# Fitting a minibinder to the loops and helix of a ferredoxin domain

How can a small helical protein grip a surface that mixes acidic side chains, small residues and exposed loop backbone? Carboxylates are costly to bury without a partner, and small residues offer little to hold. This was the problem posed by a site on a 2Fe-2S ferredoxin-type domain-containing protein from an unclassified Micavibrio, where a cysteine-rich loop lies beside an acidic helix.

Target sequence (possibly one domain of the protein): MPKKTPKPTLSITFIHNDQREETIEALEEMSIMQAAKYAKITEIDGTCGGCMACATCHIYIPEEWKNRVENEDNEKTPEECDILETAPNANKNSRLGCQIRLTQALDGLRVIIPPNDI

Starting 71-residue minibinder: SSRKERIARLYYHVHKNFAKRTEIFERLKSGKVSIEEAIREFERYLEKNVKPEDRKDVLRIFDRNVRRAFQ

Predicted structure:
Amino acid sequence: MPKKTPKPTLSITFIHNDQREETIEALEEMSIMQAAKYAKITEIDGTCGGCMACATCHIYIPEEWKNRVENEDNEKTPEECDILETAPNANKNSRLGCQIRLTQALDGLRVIIPPNDI
Amino acid sequence: SSRKERIARLYYHVHKNFAKRTEIFERLKSGKVSIEEAIREFERYLEKNVKPEDRKDVLRIFDRNVRRAFQ
């Protein structure tokens, strides 16, 4: 039975370089980059606006969340891998925040802000 | 390799500065500039801001990324 579709929210915690944790509310269907920009988290730049032409929305996904993120149709593509090669301090947990769509299954997601400017 | 990492860091900072100065990605998204024109603008920016021996490698990264994103 169809029902009115309010936009559900979920909580996301960003872990800053100084270990400060910042929990925000985001809407389902936002990307991590969009949620960060809406919450004015300035360390996540997103210079290209999410078109995969840059790596300035680079984030780390904690190991315990990687499968849950991928199970939400958020698999890393070869194109994303190529862009991530230009990200400072990229590692095995690196993702582009513009490529991860938020769903209710990701409520409580923790995201680590890498030191992108170093 | 050490050189590959150096070029990647150079690209990261140079293209970010270029994009902030020129709004190139906004102009690409709105159709105010073509892919080919954007690549030429970046090439001219590199001539003023990057050593000659690094220009081709940095340009190639921008060229590939922009073509993938906007074609």
């Amino acid at each position: 039975m169809p029902k009115k579709t309010p936009k559900p929210t979920l909580s996301i915690t960003f872990i800053h370089n100084d270990q400060r944790e910042e929990t925000i509310e985001a809407l389902e269907e936002m990307s991590i980059m969009q949620a960060a920009k809406y919450a004015k988290i300035t360390e996540i730049d997103g210079t290209c606006g999410g078109c995969m032409a840059c790596a300035t929305c680079h984030i780390y996904i904690p190991e315990e969340w990687k499968n849950r993120v991928e199970n939400e149709d958020n698999e890393k593509t070869p194109e994303e891998c190529d862009i991530l090669e230009t990200a400072p301090n990229a590692n095995k947990n690196s993702r582009l925040g513009c490529q991860i769509r938020l769903t209710q299954a990701l409520d409580g997601l923790r995201v680590i802000i890498p030191p992108n400017d170093i | 390799s050490s050189r590959k990492e150096r070029i990647a860091r150079l690209y990261y900072h140079v293209h970010k500065n270029f994009a902030k100065r020129t709004e190139i990605f906004e102009r690409l998204k709105s159709g105010k500039v073509s892919i080919e024109e954007a690549i030429r603008e970046f090439e001219r920016y590199l001539e003023k801001n990057v050593k000659p021996e690094d220009r081709k490698d940095v340009l190639r990264i921008f060229d590939r990324n922009v073509r993938r994103a906007f074609q």

Every structure and binding effect described here was predicted by computation, and none was measured. At each step, a script mutated the parent sequence, meaning the best design so far, and the variant was compared with it. All mutations were in the binder.

## Step 1: Y11P and K16R

Both mutations fell in helix 1, where Tyr11 rested against target Thr86, and Lys16 formed a salt bridge with target Asp45 and touched Thr56. In the double variant, the predicted interaction was greatly weakened, and the parent sequence stayed. No reliable binding mode emerged. Proline lacks the backbone NH that a helix needs, making it the likelier culprit, although arginine was not tested separately.

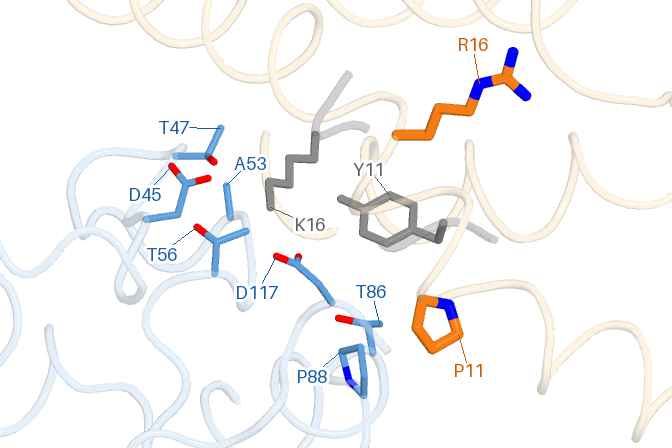
Y11P and K16R overlaid on the parent's pose near target Asp45, Thr56 and Thr86, with old side chains gray, new ones orange and target residues blue. The close-ups each come from a single predicted structure, whose polar contacts are dashed; a bond that most other predictions lack is treated as absent in the text.

## Step 2: Y11F

This mutation removed only the hydroxyl from the ring that lay against target Thr86. Against the parent sequence, Y11F won on predicted affinity and was carried forward. Phe11 kept the contact, while binder Arg9, Arg64 and Asn65 gained hydrogen bonds to the backbone of target Ile118, Asp82 and Ala53, respectively. The hydroxyl was apparently dispensable, and losing it may have let the helices settle more closely.

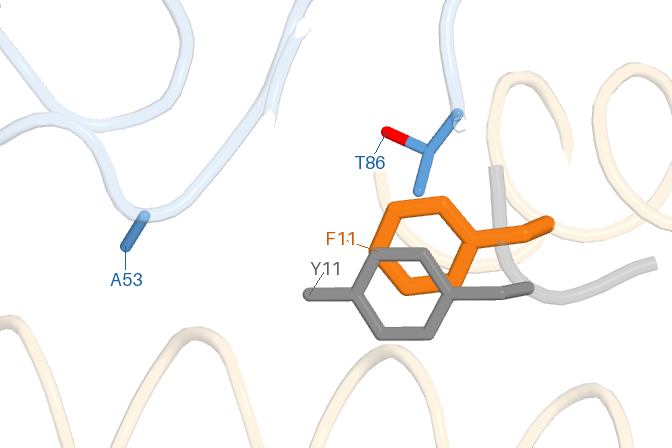
Y11F with target Ala53 and Thr86.

## Step 3: K4L and A8N

Near the start of helix 1, Lys4 grazed target Glu85 and Ala8 sat against Thr86. With these mutations, the complex was predicted to form far less readily, and both were dropped. The variant could not be placed on the target with confidence. Losing a positive charge near a glutamate or crowding the alanine's position could each have been responsible.

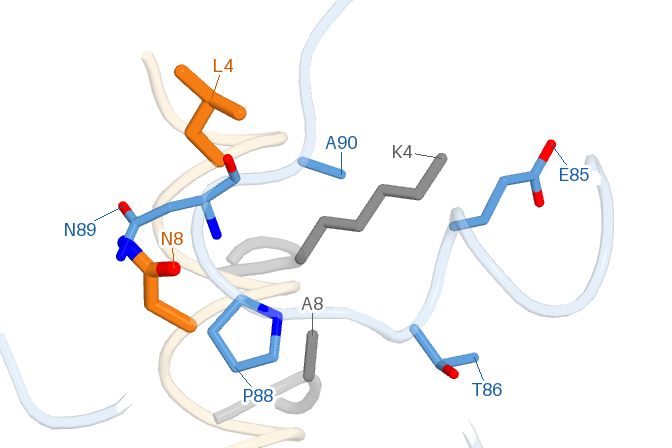
K4L and A8N overlaid on the parent's pose near target Glu85, Thr86 and Pro88.

## Step 4: K29Q

Lys29, in helix 2, donated a hydrogen bond to the backbone of target Cys48. In the K29Q variant, the modelled interaction was roughly preserved, and the parent sequence was retained. Gln29 only brushed target Cys48 and Cys51, and the bond from binder Arg9 to target Ile118 also disappeared. Neither hydrogen bond seemed to contribute much, as is common where water competes for the same groups.

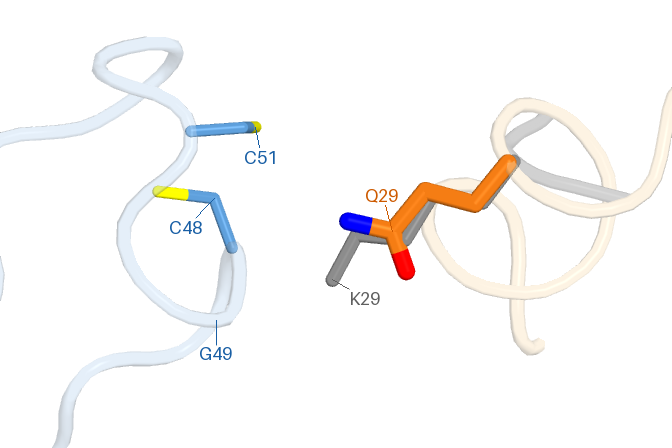
K29Q with target Cys48, Gly49 and Cys51.

## Step 5: A19H and N65F

Ala19, in helix 1, scarcely reached target Thr47. Asn65, in helix 4, lay against target Ala53 and Ile83 and hydrogen-bonded to the Ala53 backbone. The double variant beat the parent on computed affinity and replaced it.

His19 packed against Thr47 and hydrogen-bonded to its backbone, while Phe65 spanned target Ala53, Asp82, Ile83 and Thr86. Binder Arg64 gained a salt bridge to Asp82. Better filling of the interface probably outweighed the losses, which included the bonds from binder Arg9 to target Asn89 and Ile118 and the contact of binder Tyr12 with target Asn116. The credit could not be divided between the mutations.

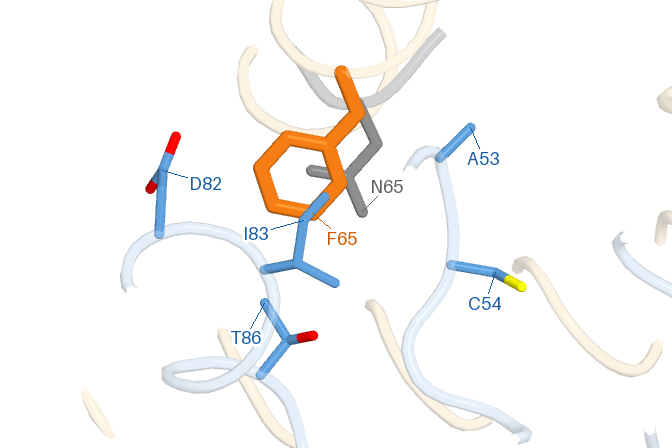
N65F with target Ala53, Asp82, Ile83 and Thr86.

## Step 6: R68S

Arg68, in helix 4, lay along target Glu79 and Asp82 and formed a salt bridge with the latter. Upon mutation to serine, the complex was expected to form much less readily, so arginine stayed. No dependable pose was found. Serine is short and neutral, and presumably could replace neither the packing nor the charge that suited this acidic helix.

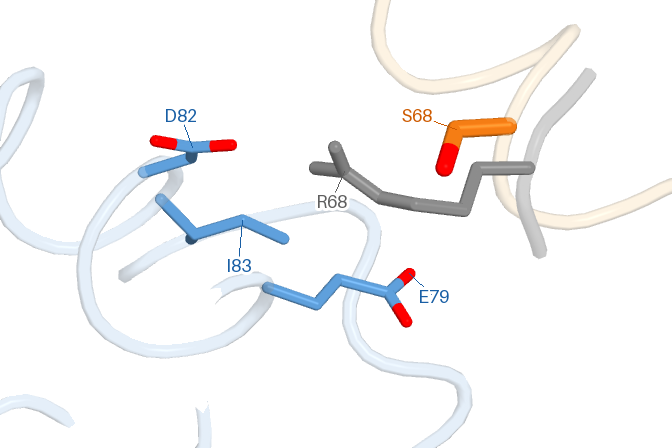
R68S with target Glu79, Asp82 and Ile83.

## Step 7: Y12F and F65L

Tyr12, in helix 1, contacted target Ala55, Thr56 and Pro88, while Phe65 reached from the target's loop to its helix. In this variant, the predicted interaction was sharply weakened, and neither mutation was kept. Phe12 retained the tyrosine's partners. Leu65 held target Ala53 and Ile83 but lost Asp82 and Thr86, and binder Ala69 came against Ala53. The reduced coverage pointed to position 65, though a role for the Tyr12 hydroxyl could not be excluded.

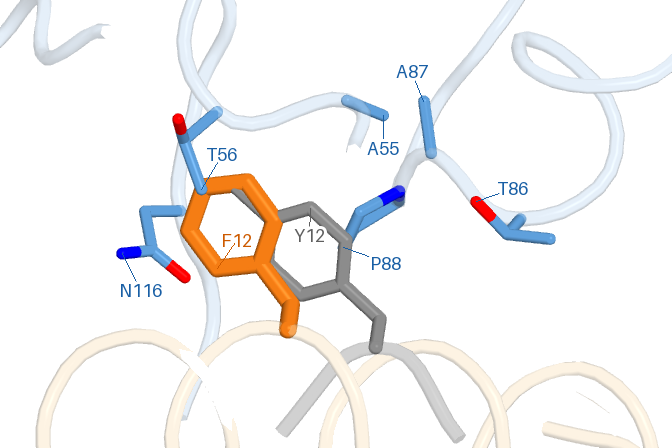
Y12F with target Ala55, Thr56 and Pro88.

## Step 8: K29F and F65L

In the current parent, Lys29 only skimmed target Cys48 and Gly49. It became phenylalanine, while Phe65, lying on target Ala53, Asp82, Ile83 and Thr86, became leucine. The variant lost heavily on predicted affinity and was discarded. Its position on the target was uncertain. F65L had now appeared in two large losses, which deepened suspicion without isolating its effect.

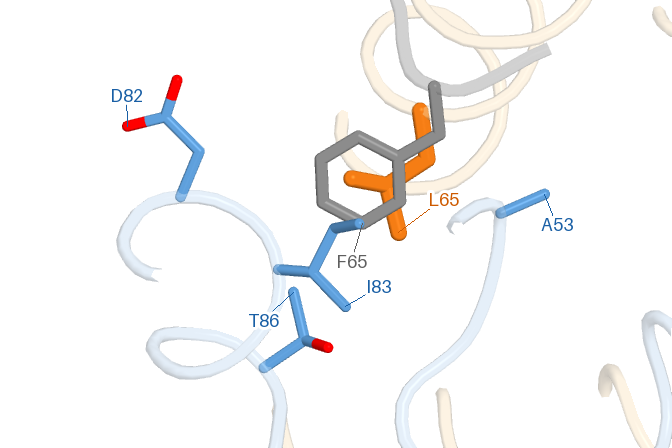
F65L with target Ala53, Asp82, Ile83 and Thr86.

## Step 9: K16Q

Lys16 paired with target Asp45 and leaned on Thr56. With glutamine in its place, the modelled complex formed far less readily, and the parent sequence stood. The prediction gave no trustworthy arrangement of the two proteins. Glutamine can form hydrogen bonds but carries no charge, suggesting that the salt bridge helped anchor helix 1.

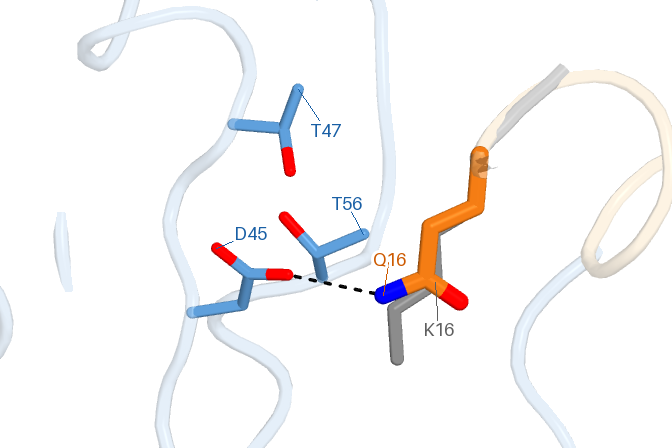
K16Q with target Asp45, Thr47 and Thr56.

## Step 10: F65M

This mutation exchanged the ring covering target Ala53, Asp82, Ile83 and Thr86 for a flexible, nonpolar chain. In the F65M variant, the computed interaction was greatly weakened, so Phe65 remained. Met65 reached all of those residues except Asp82, and binder Ala69 again touched Ala53. Together with the leucine variants, this single change suggested that hydrophobicity was insufficient and that the site favored a broad, rigid ring.

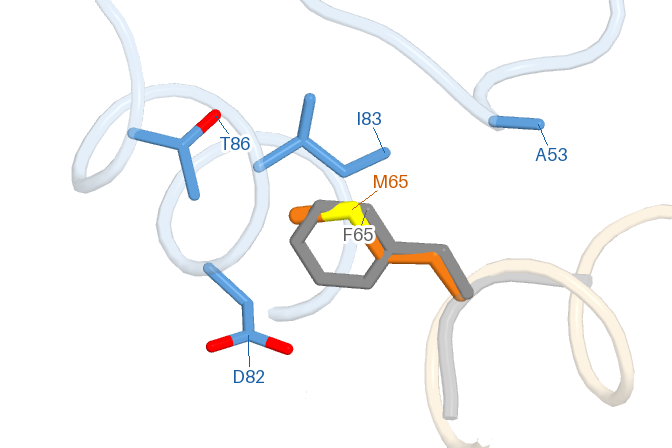
F65M with target Ala53, Asp82, Ile83 and Thr86.

## Step 11: K29E and R64K

Lys29 lay at the fringe of target Cys48 and Gly49, and Arg64, in helix 4, formed a salt bridge with target Asp82. Against the parent sequence, the variant lost on predicted affinity and was set aside. Lys64 preserved the bridge, Glu29 grazed Cys48, and binder Ala69 gained contact with target Cys51. These contacts did not explain the decline, which might have reflected charge reversal near an acidic target or lysine's more limited hydrogen bonding.

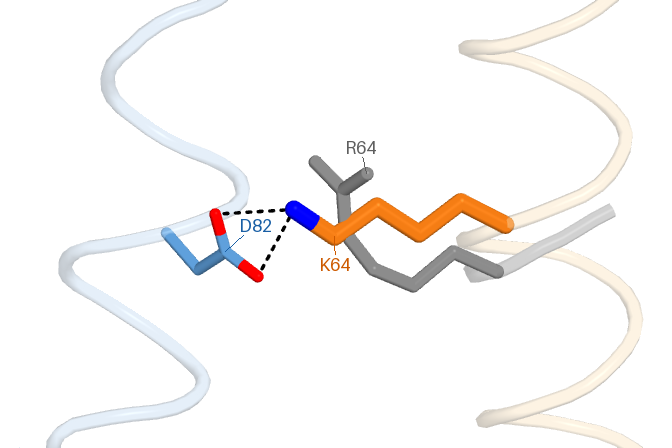
R64K with target Asp82.

## Step 12: H15E

His15, in helix 1, packed against target Cys54. Upon mutation to glutamate, the complex was predicted to form more readily, and the variant became the parent sequence. Glu15 touched the same cysteine and gained no new partner, leaving the cause unclear. Glutamate's greater tendency to form helices was one possibility.

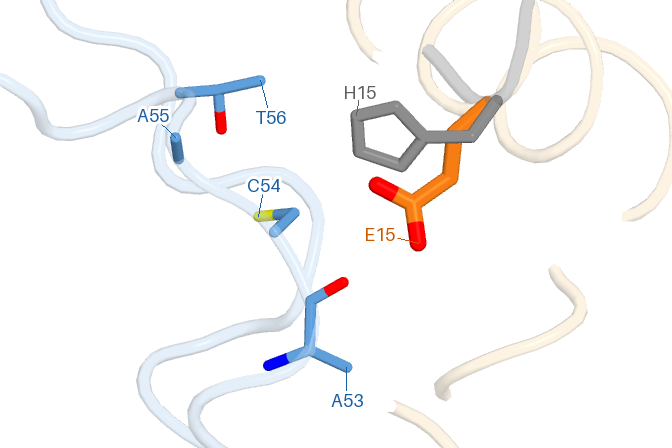
H15E with target Ala53, Cys54, Ala55 and Thr56.

## Step 13: K20N and F70M

Lys20, in helix 1, had bridged to target Asp45 in the starting design but no longer made a consistent contact. Phe70, in helix 4, rested on target Cys51. In the double variant, the predicted interaction was strengthened, and both mutations were adopted. Asn20 likewise had no stable partner, and Met70 stayed on Cys51. Flexible methionine may have fitted the cysteine better, but the contacts offered no explanation and neither mutation was tested alone.

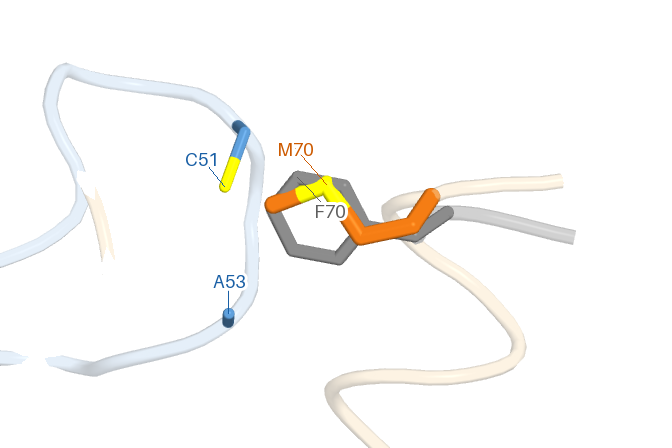
F70M with target Cys51 and Ala53.

## Step 14: A8N and K32E

Ala8 sat against target Thr86, whereas Lys32 lay in a binder loop without lasting target contact. The variant fell far behind the parent on computed affinity and was not kept. No convincing complex was obtained. It shared A8N with step 3, although the charge reversal could also have mattered.

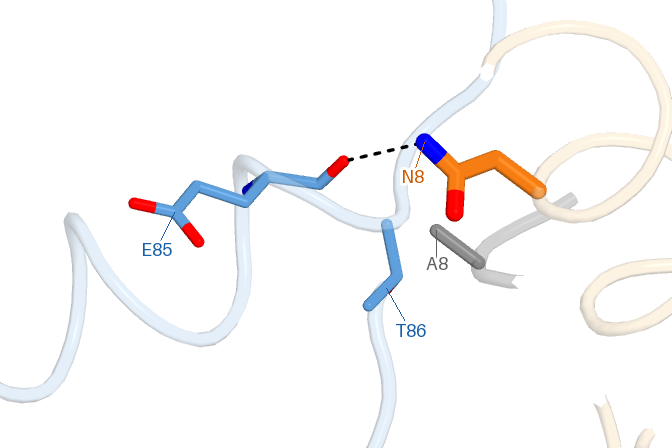
A8N, from the A8N/K32E variant, with target Glu85 and Thr86.

## Step 15: A8N

Here the alanine facing target Thr86 became asparagine with no accompanying change. Upon this mutation, the complex was expected to form much less readily, and Ala8 was retained. Yet Asn8 packed against target Glu85 and Thr86 and hydrogen-bonded to the Glu85 backbone. Added contacts evidently did not guarantee a better design. Asparagine is larger, more polar and less favorable in helices than alanine, and any of these properties could have outweighed the new bond.

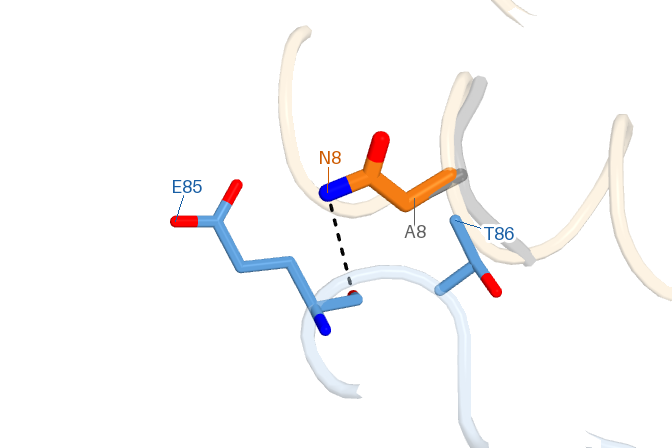
A8N with target Glu85 and Thr86.

## Step 16: A8N and E23G

The mutation opposite target Thr86 was paired with glycine at Glu23, a binder loop residue with no persistent target contact. In this variant, the modelled interaction was severely weakened, and the parent was unchanged. No pose could be assigned reliably. Since A8N alone had caused a large loss, little could be inferred about glycine.

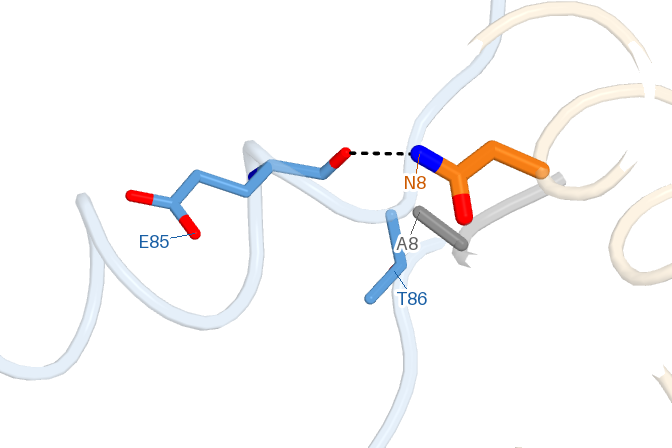
A8N, from the A8N/E23G variant, with target Glu85 and Thr86.

## Step 17: A8N and K51P

Ala8, against target Thr86, was mutated along with Lys51, another binder loop residue that made no regular contact with the target. The variant lost to the parent by a wide margin on predicted affinity and was dropped. Its binding mode remained unresolved. Proline did not rescue A8N, and its own effect was unknown.

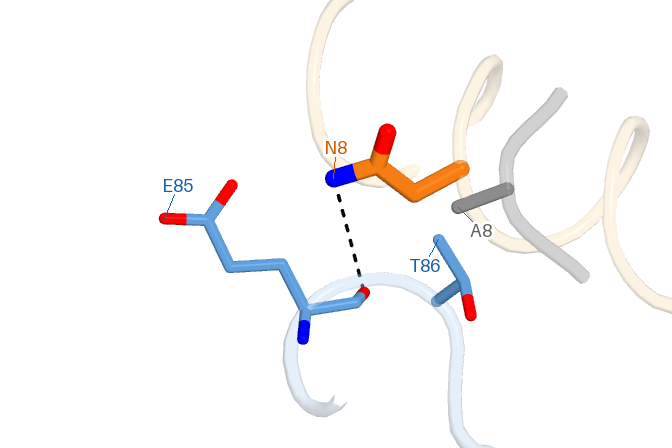
A8N, from the A8N/K51P variant, with target Glu85 and Thr86.

## The resulting design

The best design came from step 13 and carried Y11F, H15E, A19H, K20N, N65F and F70M. It was predicted to bind far better than the starting design, with a confidently modelled interface.

Final sequence: SSRKERIARLFYHVEKNFHNRTEIFERLKSGKVSIEEAIREFERYLEKNVKPEDRKDVLRIFDRFVRRAMQ

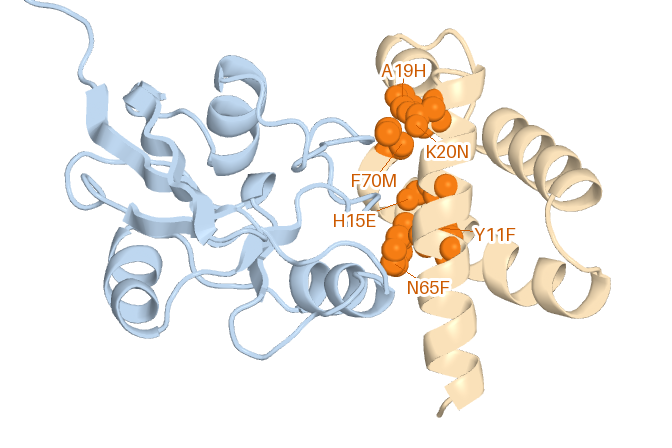
The final complex, with the target pale blue, the binder pale orange and side chains that differ from the start shown as orange spheres.

## What this target wants from a binder

The predictions favored close, nonpolar packing around target Thr86: a small alanine at binder position 8, phenylalanine at 11, and phenylalanine at 65 reaching across to target Ala53 and Ile83. They also favored positive charges opposite the target's aspartates, with binder Lys16 at Asp45 and Arg68 at Asp82, supported by Arg64.

Along the target's loops, the preferred design placed Tyr12 on Ala55, Thr56 and Pro88, Glu15 on Cys54, His19 on Thr47, Phe25 on Thr47, Cys48 and Ala53, and Ala69 and Met70 on Cys51. Of these binder residues, only Glu15 was tested by a single mutation. Binder position 29 tolerated glutamine and appeared peripheral.

The clearest changes to avoid were asparagine at 8, glutamine at 16, methionine at 65 and serine at 68. Leucine at 65 and proline within helix 1 were also suspect, though seen only alongside other mutations. Overall, the predictions favored a close fit and paired charges over simply adding hydrogen bonds.